The site on this WapI family immunity protein, from an unclassified Mucilaginibacter, poses a mixed chemical problem. Tryptophan, tyrosine and phenylalanine rings lie among acidic and basic side chains, many of them on loops. A binder has to cover the nonpolar surfaces without leaving the neighbouring charges cut off from both water and a partner.

Target sequence: MKEKEELFFELNINGDSITMIPLKIINYNSELSWDNNWIKTQIIIKVGGFKGDYTGEFMVSDFLRFRDELKVLYTNLDSSAKFSGYEGYLEIDIKGDGTGHLNAACVAVERSATLFGSELKFELAFDQTYIPGFIKQLDDIANRFPVIK

Starting binder sequence: MRELFDAIERGEADVDAIIDAASRPDAKDELREVFRERPGLSEPLRELILPMFIASYAMEKASRTGTEEEAEYLYEHSARKIREAYDEYVASRQ

Backbone model:
Amino acid sequence: MKEKEELFFELNINGDSITMIPLKIINYNSELSWDNNWIKTQIIIKVGGFKGDYTGEFMVSDFLRFRDELKVLYTNLDSSAKFSGYEGYLEIDIKGDGTGHLNAACVAVERSATLFGSELKFELAFDQTYIPGFIKQLDDIANRFPVIK
Amino acid sequence: MRELFDAIERGEADVDAIIDAASRPDAKDELREVFRERPGLSEPLRELILPMFIASYAMEKASRTGTEEEAEYLYEHSARKIREAYDEYVASRQ
Repeated sequence: MKEKEELFFELNINGDSITMIPLKIINYNSELSWDNNWIKTQIIIKVGGFKGDYTGEFMVSDFLRFRDELKVLYTNLDSSAKFSGYEGYLEIDIKGDGTGHLNAACVAVERSATLFGSELKFELAFDQTYIPGFIKQLDDIANRFPVIK
Repeated sequence: MRELFDAIERGEADVDAIIDAASRPDAKDELREVFRERPGLSEPLRELILPMFIASYAMEKASRTGTEEEAEYLYEHSARKIREAYDEYVASRQ
């Protein structure tokens, strides 16, 4: 009910999941308008016996590009759609086989301030029926965090 | 990268050279090797390695997926973060 106002993207396949929760625009105290397009994002990974809960930074355009590529993938099932940021916190590379079967090759990277970080690679298999939900979630994110030039 | 990193540790590196090295295609892999070879790095120095690593990743992605304007912004954004971290490292040596 009220939780329905939370903005997120979630890929969840039988309890194995990647969740991205955009939290707020990062204020760099800058006169450069491009700096206002960075979004602090919580990343939650649950895959088998592995669990991650960390924050990363993405530009608004990263979410928009992913949404647009997912729209193409939904109409051309032999194409791909990739989510990635410019700072390497998470990659979700979804590829279709032309029949509606989809595979997401995922790399999650936690970067605490003390080390190069930890990297988790995994794959999730699903089908095209998930795509409309992904697009709606990304549309909602884009409406809340419009591009600033 | 090793010679540059020796100069970084001494606080004698040219920050523009650091930025240029971090922006190269394979810098992130070289940085992993430097870190593995030097497990006793100070915390301020480890905090410089992170923005250098991120810069290499950002520039690689921008070259494949960004517009020219976006790539230019990302380079300057990355350079700013590296410069700030190096200034803090140099200050920490005093």

The binder is a helical miniprotein of 94 residues that meets the target mainly through helices 4 and 5. All structures and outcomes here are model predictions, and none has been checked by experiment. Each trial is compared with the baseline, meaning the best design up to that point.

## Trial 1: p.Arg38Trp

Binder Arg38 sits in a loop and has no lasting contact with the target. With tryptophan there, computed binding goes up, and the mutation enters the baseline. The new ring makes no steady contact either. Elsewhere, binder Tyr57 gains packing against target Tyr86, while binder Lys61 moves its salt bridge from target Asp62 to Glu91, leaving the like charge of target Arg65 and losing a hydrogen bond to the backbone of target Ser84. The benefit is presumably indirect.

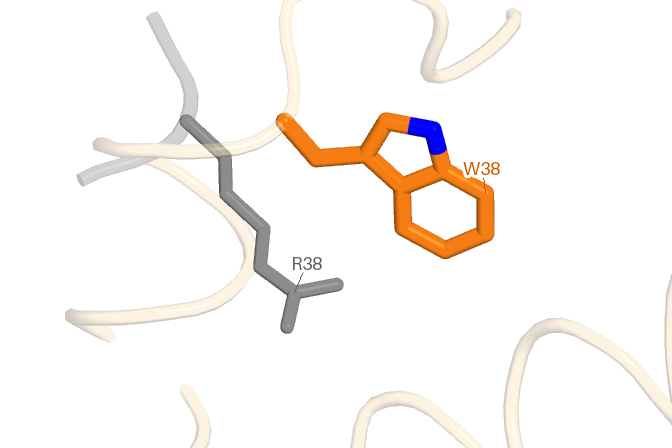
Close-up of p.Arg38Trp, with the old side chain gray and the new one orange; target residues, blue in these close-ups, are too distant to appear here. Throughout, dashed lines are the polar contacts of just the one model drawn; the description keeps to bonds found in a majority of the models.

## Trial 2: p.Ile54Lys

Ile54, on binder helix 4, rests against target Glu87 and Arg111. Lysine leaves predicted binding about level, and the baseline stands. Lys54 forms a salt bridge with target Glu87 and a hydrogen bond with target Tyr89, but binder Lys61 loses its bridge to target Glu91 and some packing shifts. Gains and losses may simply cancel.

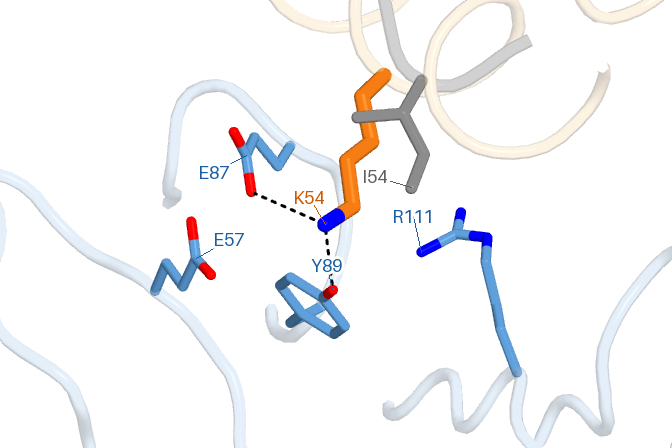
Mutation p.Ile54Lys with target Glu57, Glu87, Tyr89 and Arg111.

## Trial 3: p.Phe53Tyr

This mutation adds a hydroxyl to binder Phe53, a helix 4 ring lying against target Phe116. The modelled interaction is essentially unchanged, so phenylalanine stays. Tyrosine keeps the same contact, suggesting that the ring does the work and the hydroxyl is merely tolerated.

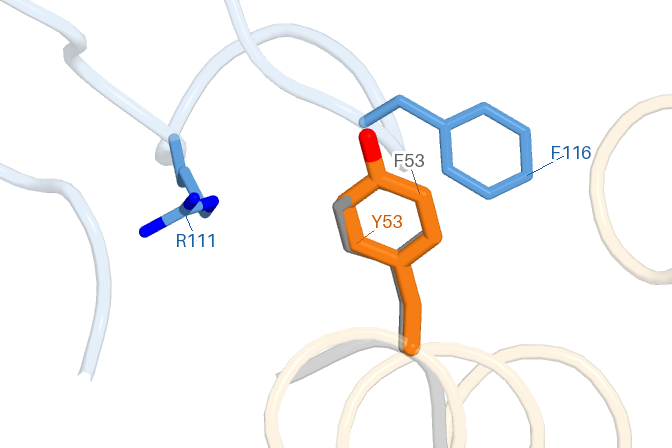
Mutation p.Phe53Tyr beside target Arg111 and Phe116.

## Trial 4: p.Leu31Asp

Binder Leu31, in helix 3, only grazes target Phe116. The aspartate variant is a far poorer predicted binder and is dropped. The model cannot place it reliably on the target. So light a contact hardly explains the loss; aspartate, a poor helix former with its charge close to the backbone, may unsettle the binder itself.

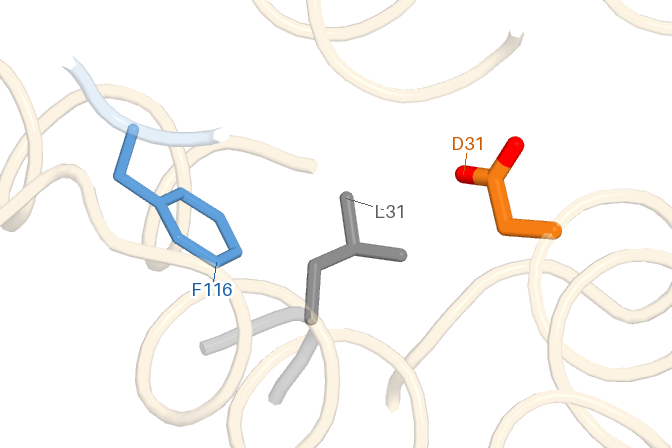
Mutation p.Leu31Asp laid onto the baseline pose, with target Phe116.

## Trial 5: p.Ala58Phe

Ala58 of binder helix 4 nestles against target Tyr86, and their backbones share a hydrogen bond. With phenylalanine, computed binding goes down sharply, and alanine is retained. No dependable complex emerges. Backbones this close probably leave no room for a large ring.

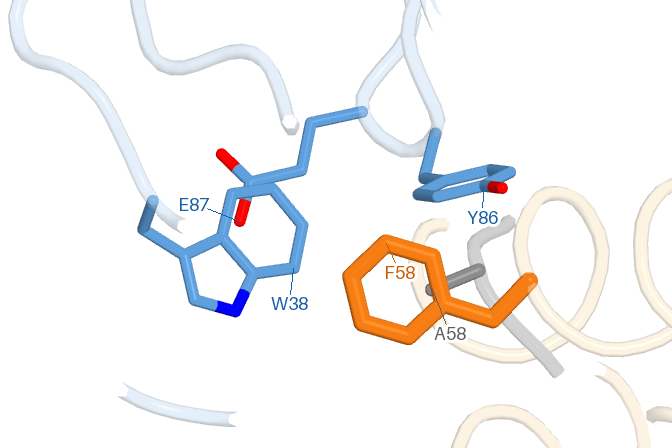
Mutation p.Ala58Phe among target Trp38, Tyr86 and Glu87.

## Trial 6: p.Phe53Val, p.Ala62Arg and p.Glu69Pro

On binder helix 4, Phe53 contacts target Phe116 and Ala62 brushes target Tyr86; on helix 5, Glu69 leans on target Trp34. The triple mutant is much less likely to bind, by the model, and is set aside. Its placement is uncertain. A lost ring, a bulky arginine or a proline in a helix could each do harm, and the trial cannot separate them.

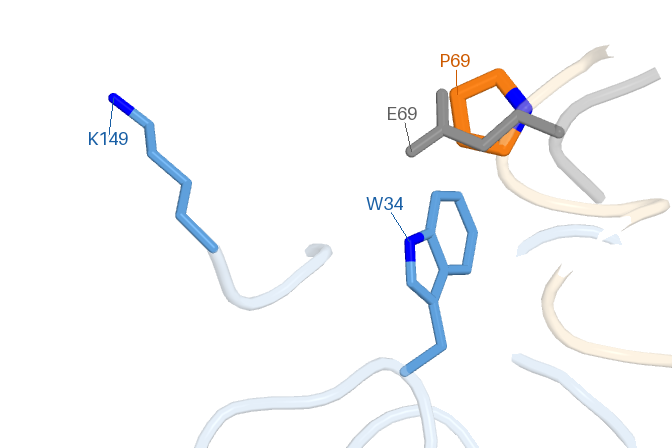
Mutation p.Glu69Pro with target Trp34 and Lys149.

## Trial 7: p.Phe53Arg, p.Arg80Gln and p.Lys81Arg

Binder Phe53 meets target Phe116, while on binder helix 5 Arg80 forms a salt bridge with target Asp35, and Lys81 with target Glu57 and Glu87. The modelled interaction gets much weaker, and none of the mutations is kept. No clear binding geometry results. Putting a charge at an aromatic contact and removing one from a salt bridge are both plausible causes.

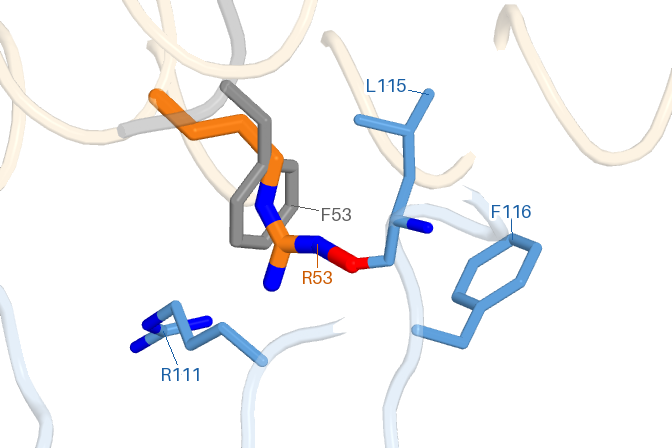
Mutation p.Phe53Arg near target Arg111, Leu115 and Phe116.

## Trial 8: p.Leu50Phe

Leu50, in binder helix 4, makes a nonpolar contact with target Leu115. Phenylalanine gives a poorer predicted binder, so leucine remains. The model is unsure how this variant docks. Both residues are hydrophobic, so the difficulty may be fitting a larger, rigid ring against the target loop.

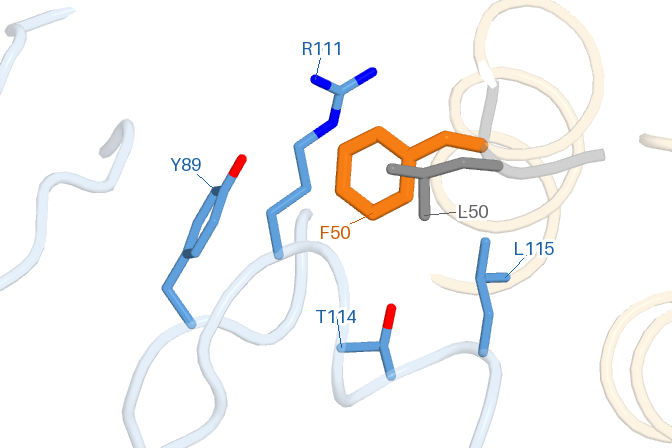
Mutation p.Leu50Phe with target Tyr89, Arg111, Thr114 and Leu115.

## Trial 9: p.Ala62Leu

Binder Ala62, on helix 4, lies just within reach of target Tyr86. Computed binding goes down with leucine, and the baseline is unchanged. There is no trustworthy pose to inspect, but extra bulk one turn from binder Ala58 could keep the helix from closing on the tyrosine.

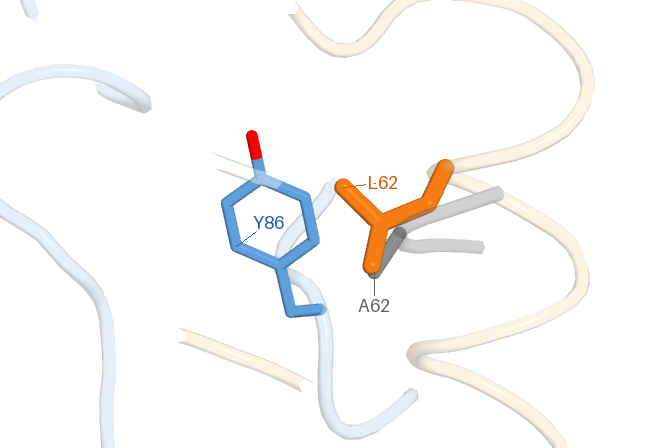
Mutation p.Ala62Leu next to target Tyr86.

## Trial 10: p.Phe53Met

Here a flexible, sulfur-containing chain replaces the binder ring that faces target Phe116. The variant is less likely to bind, by the model, and is not retained. Met53 still reaches target Phe116, but binder Ile49 no longer does, and binder Arg64 comes near the like charge of target Lys82. Since tyrosine is tolerated, a flat aromatic face seems to suit this position better than hydrophobicity alone.

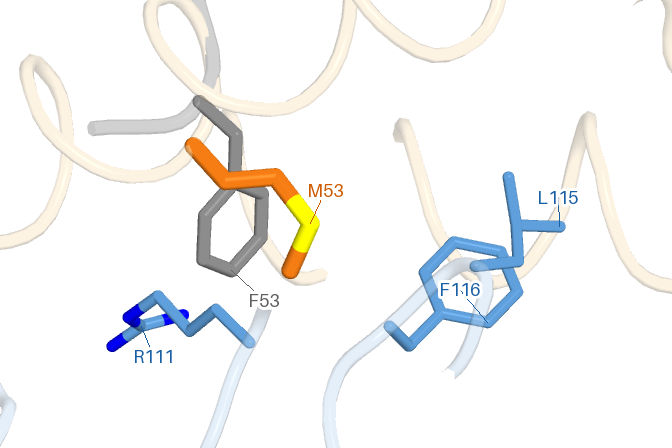
Mutation p.Phe53Met with target Arg111, Leu115 and Phe116.

## Trial 11: p.Leu50Asp, p.Glu69Trp and p.Lys81Ile

In the baseline, binder Leu50 touches target Leu115, binder Glu69 touches target Trp34, and binder Lys81 pairs with target Glu57 and Glu87. Computed binding falls steeply, and the set is discarded. The model finds no convincing arrangement. A charge facing leucine, added bulk and lost salt bridges may all contribute, in unknown shares.

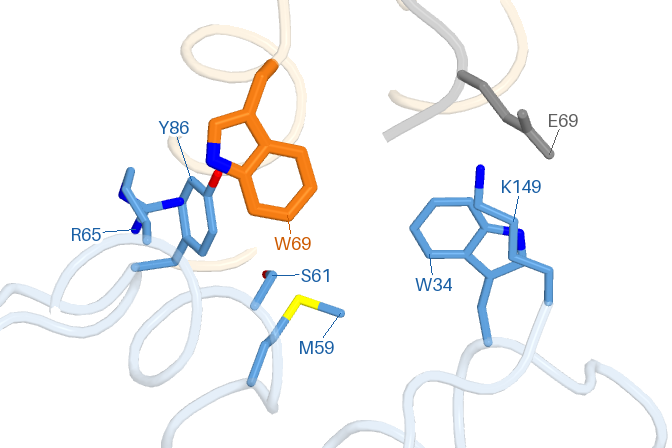
Mutation p.Glu69Trp laid onto the baseline pose, with target residues including Trp34, Arg65 and Tyr86.

## Trial 12: p.Lys81Leu

Binder Lys81, the helix 5 partner of target Glu57 and Glu87, now changes alone. The modelled interaction gets weaker, so lysine stays. Leucine finds no stable contact, and the bridge from binder Lys61 shifts from target Glu91 to Asp62. The paired glutamates appear to favor a positive partner.

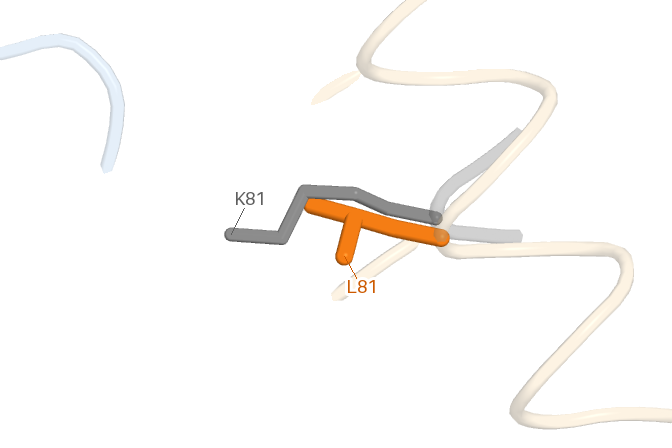
Mutation p.Lys81Leu, with the old binder laid onto the new pose and no target residue near enough to draw.

## Trial 13: p.Lys61Phe

Lys61 on binder helix 4 hydrogen-bonds to target Ser84 and the Gly85 backbone, lies along target Tyr86 and forms a salt bridge with target Glu91. The phenylalanine variant is a poorer predicted binder and is left behind. Its position on the target is unresolved. A phenyl ring can pack but cannot replace the amine's polar bonds, which likely accounts for the decline.

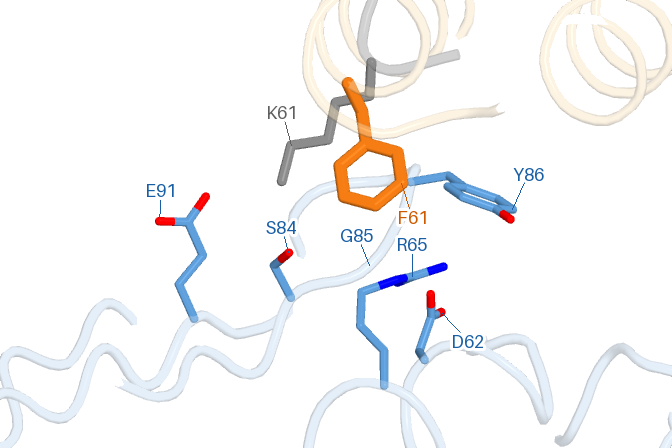
Mutation p.Lys61Phe with target residues including Ser84, Gly85, Tyr86 and Glu91.

## Trial 14: p.Glu43Leu

Binder Glu43, early in helix 4, has no persistent target partner. With leucine, computed binding goes up sharply, and this becomes the baseline. Leu43 only skims target Ala113, but binder Leu50 and Phe53 both gain packing against target Arg111. Exchanging a charge for a helix-friendly nonpolar residue may help this stretch settle against the target loop; the direct contact seems too slight to explain the gain.

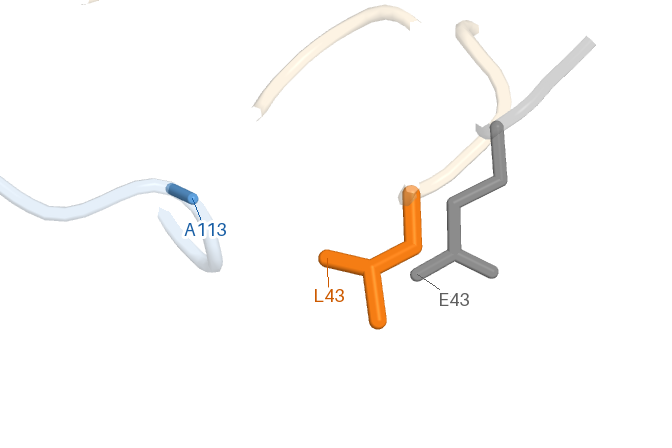
Mutation p.Glu43Leu near target Ala113.

## Trial 15: p.Leu31Glu

In the current baseline, Leu31 of binder helix 3 makes no consistent target contact. The glutamate variant is about as likely to bind, by the model, and is not adopted. Glu31 lies against target Phe116, and binder Arg46 gains a hydrogen bond to the backbone of target Thr114. Negative charge is thus tolerated here. Glutamate's greater length and helix preference may explain the contrast with aspartate, though the baselines also differ.

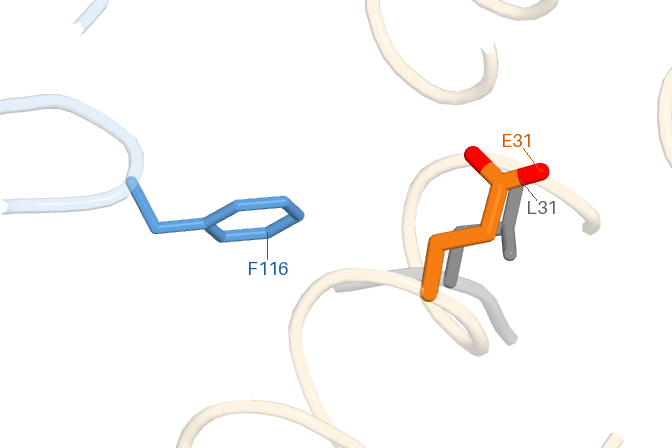
Mutation p.Leu31Glu beside target Phe116.

## Trial 16: p.Ala27Phe, p.Gly66Ala and p.His77Arg

In the binder, Ala27 of helix 3 has no regular target contact, and loop residue Gly66 just reaches target Tyr86. Binder His77, on helix 5, rests on target Tyr28 and Trp38 and hydrogen-bonds to target Asp35. The combination is a better predicted binder, and all three mutations are kept.

Arg77 retains the contact with target Trp38 and forms salt bridges with target Glu57 and Glu87, while binder Lys81 gives up its bridge to Glu57. Binder Ala66 and Glu70 gain contact with target Tyr86, and Phe27 has no steady partner. Charge pairing and closer packing are both reasonable explanations, but no mutation can be credited individually.

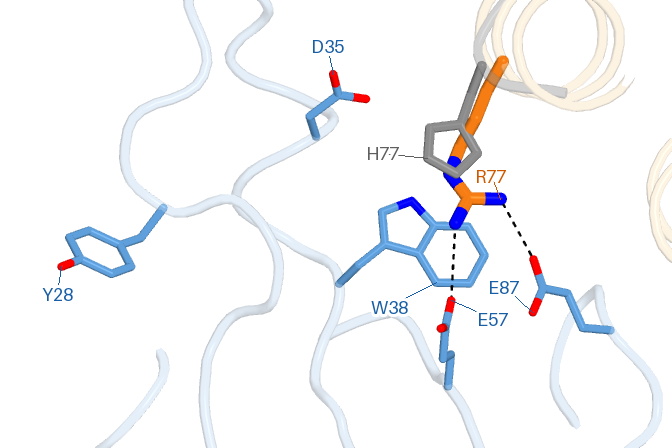
Mutation p.His77Arg with target Tyr28, Asp35, Trp38, Glu57 and Glu87.

## The resulting design

The best design carries p.Ala27Phe, p.Arg38Trp, p.Glu43Leu, p.Gly66Ala and p.His77Arg. It is a far better predicted binder than the start, and its interface is modelled with confidence.

Final sequence: MRELFDAIERGEADVDAIIDAASRPDFKDELREVFREWPGLSLPLRELILPMFIASYAMEKASRTATEEEAEYLYERSARKIREAYDEYVASRQ

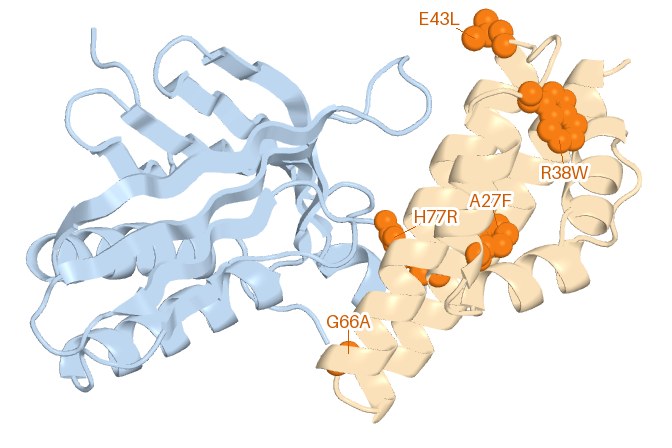
The whole final complex, with the target pale blue, the binder pale orange and side chains that differ from the start as orange spheres.

## What this target wants

The predictions favor a close fit around target Tyr86, with small residues at binder positions 58 and 62 and a lysine at 61 to reach target Ser84, Gly85 and Glu91. Along the target loop bearing Arg111, Leu115 and Phe116, they favor an aromatic ring at binder position 53 and leucines at 43 and 50.

On binder helix 5, Glu69, Glu70, Tyr73 and Leu74 cover target Trp34 and Trp38, although none is tested alone. Positive side chains appear to suit the nearby acids: binder Arg80 for target Asp35, and binder Lys81 or Arg77 for target Glu57 and Glu87.

In the binder, the predictions argue against bulk at 58 or 62, phenylalanine at 50 or 61, loss of the ring at 53, aspartate at 31, and removing the positive charge that faces the target glutamates. They also reward looking beyond the main contacts, since Trp38 and Leu43 of the binder each raise computed binding while touching the target little or not at all.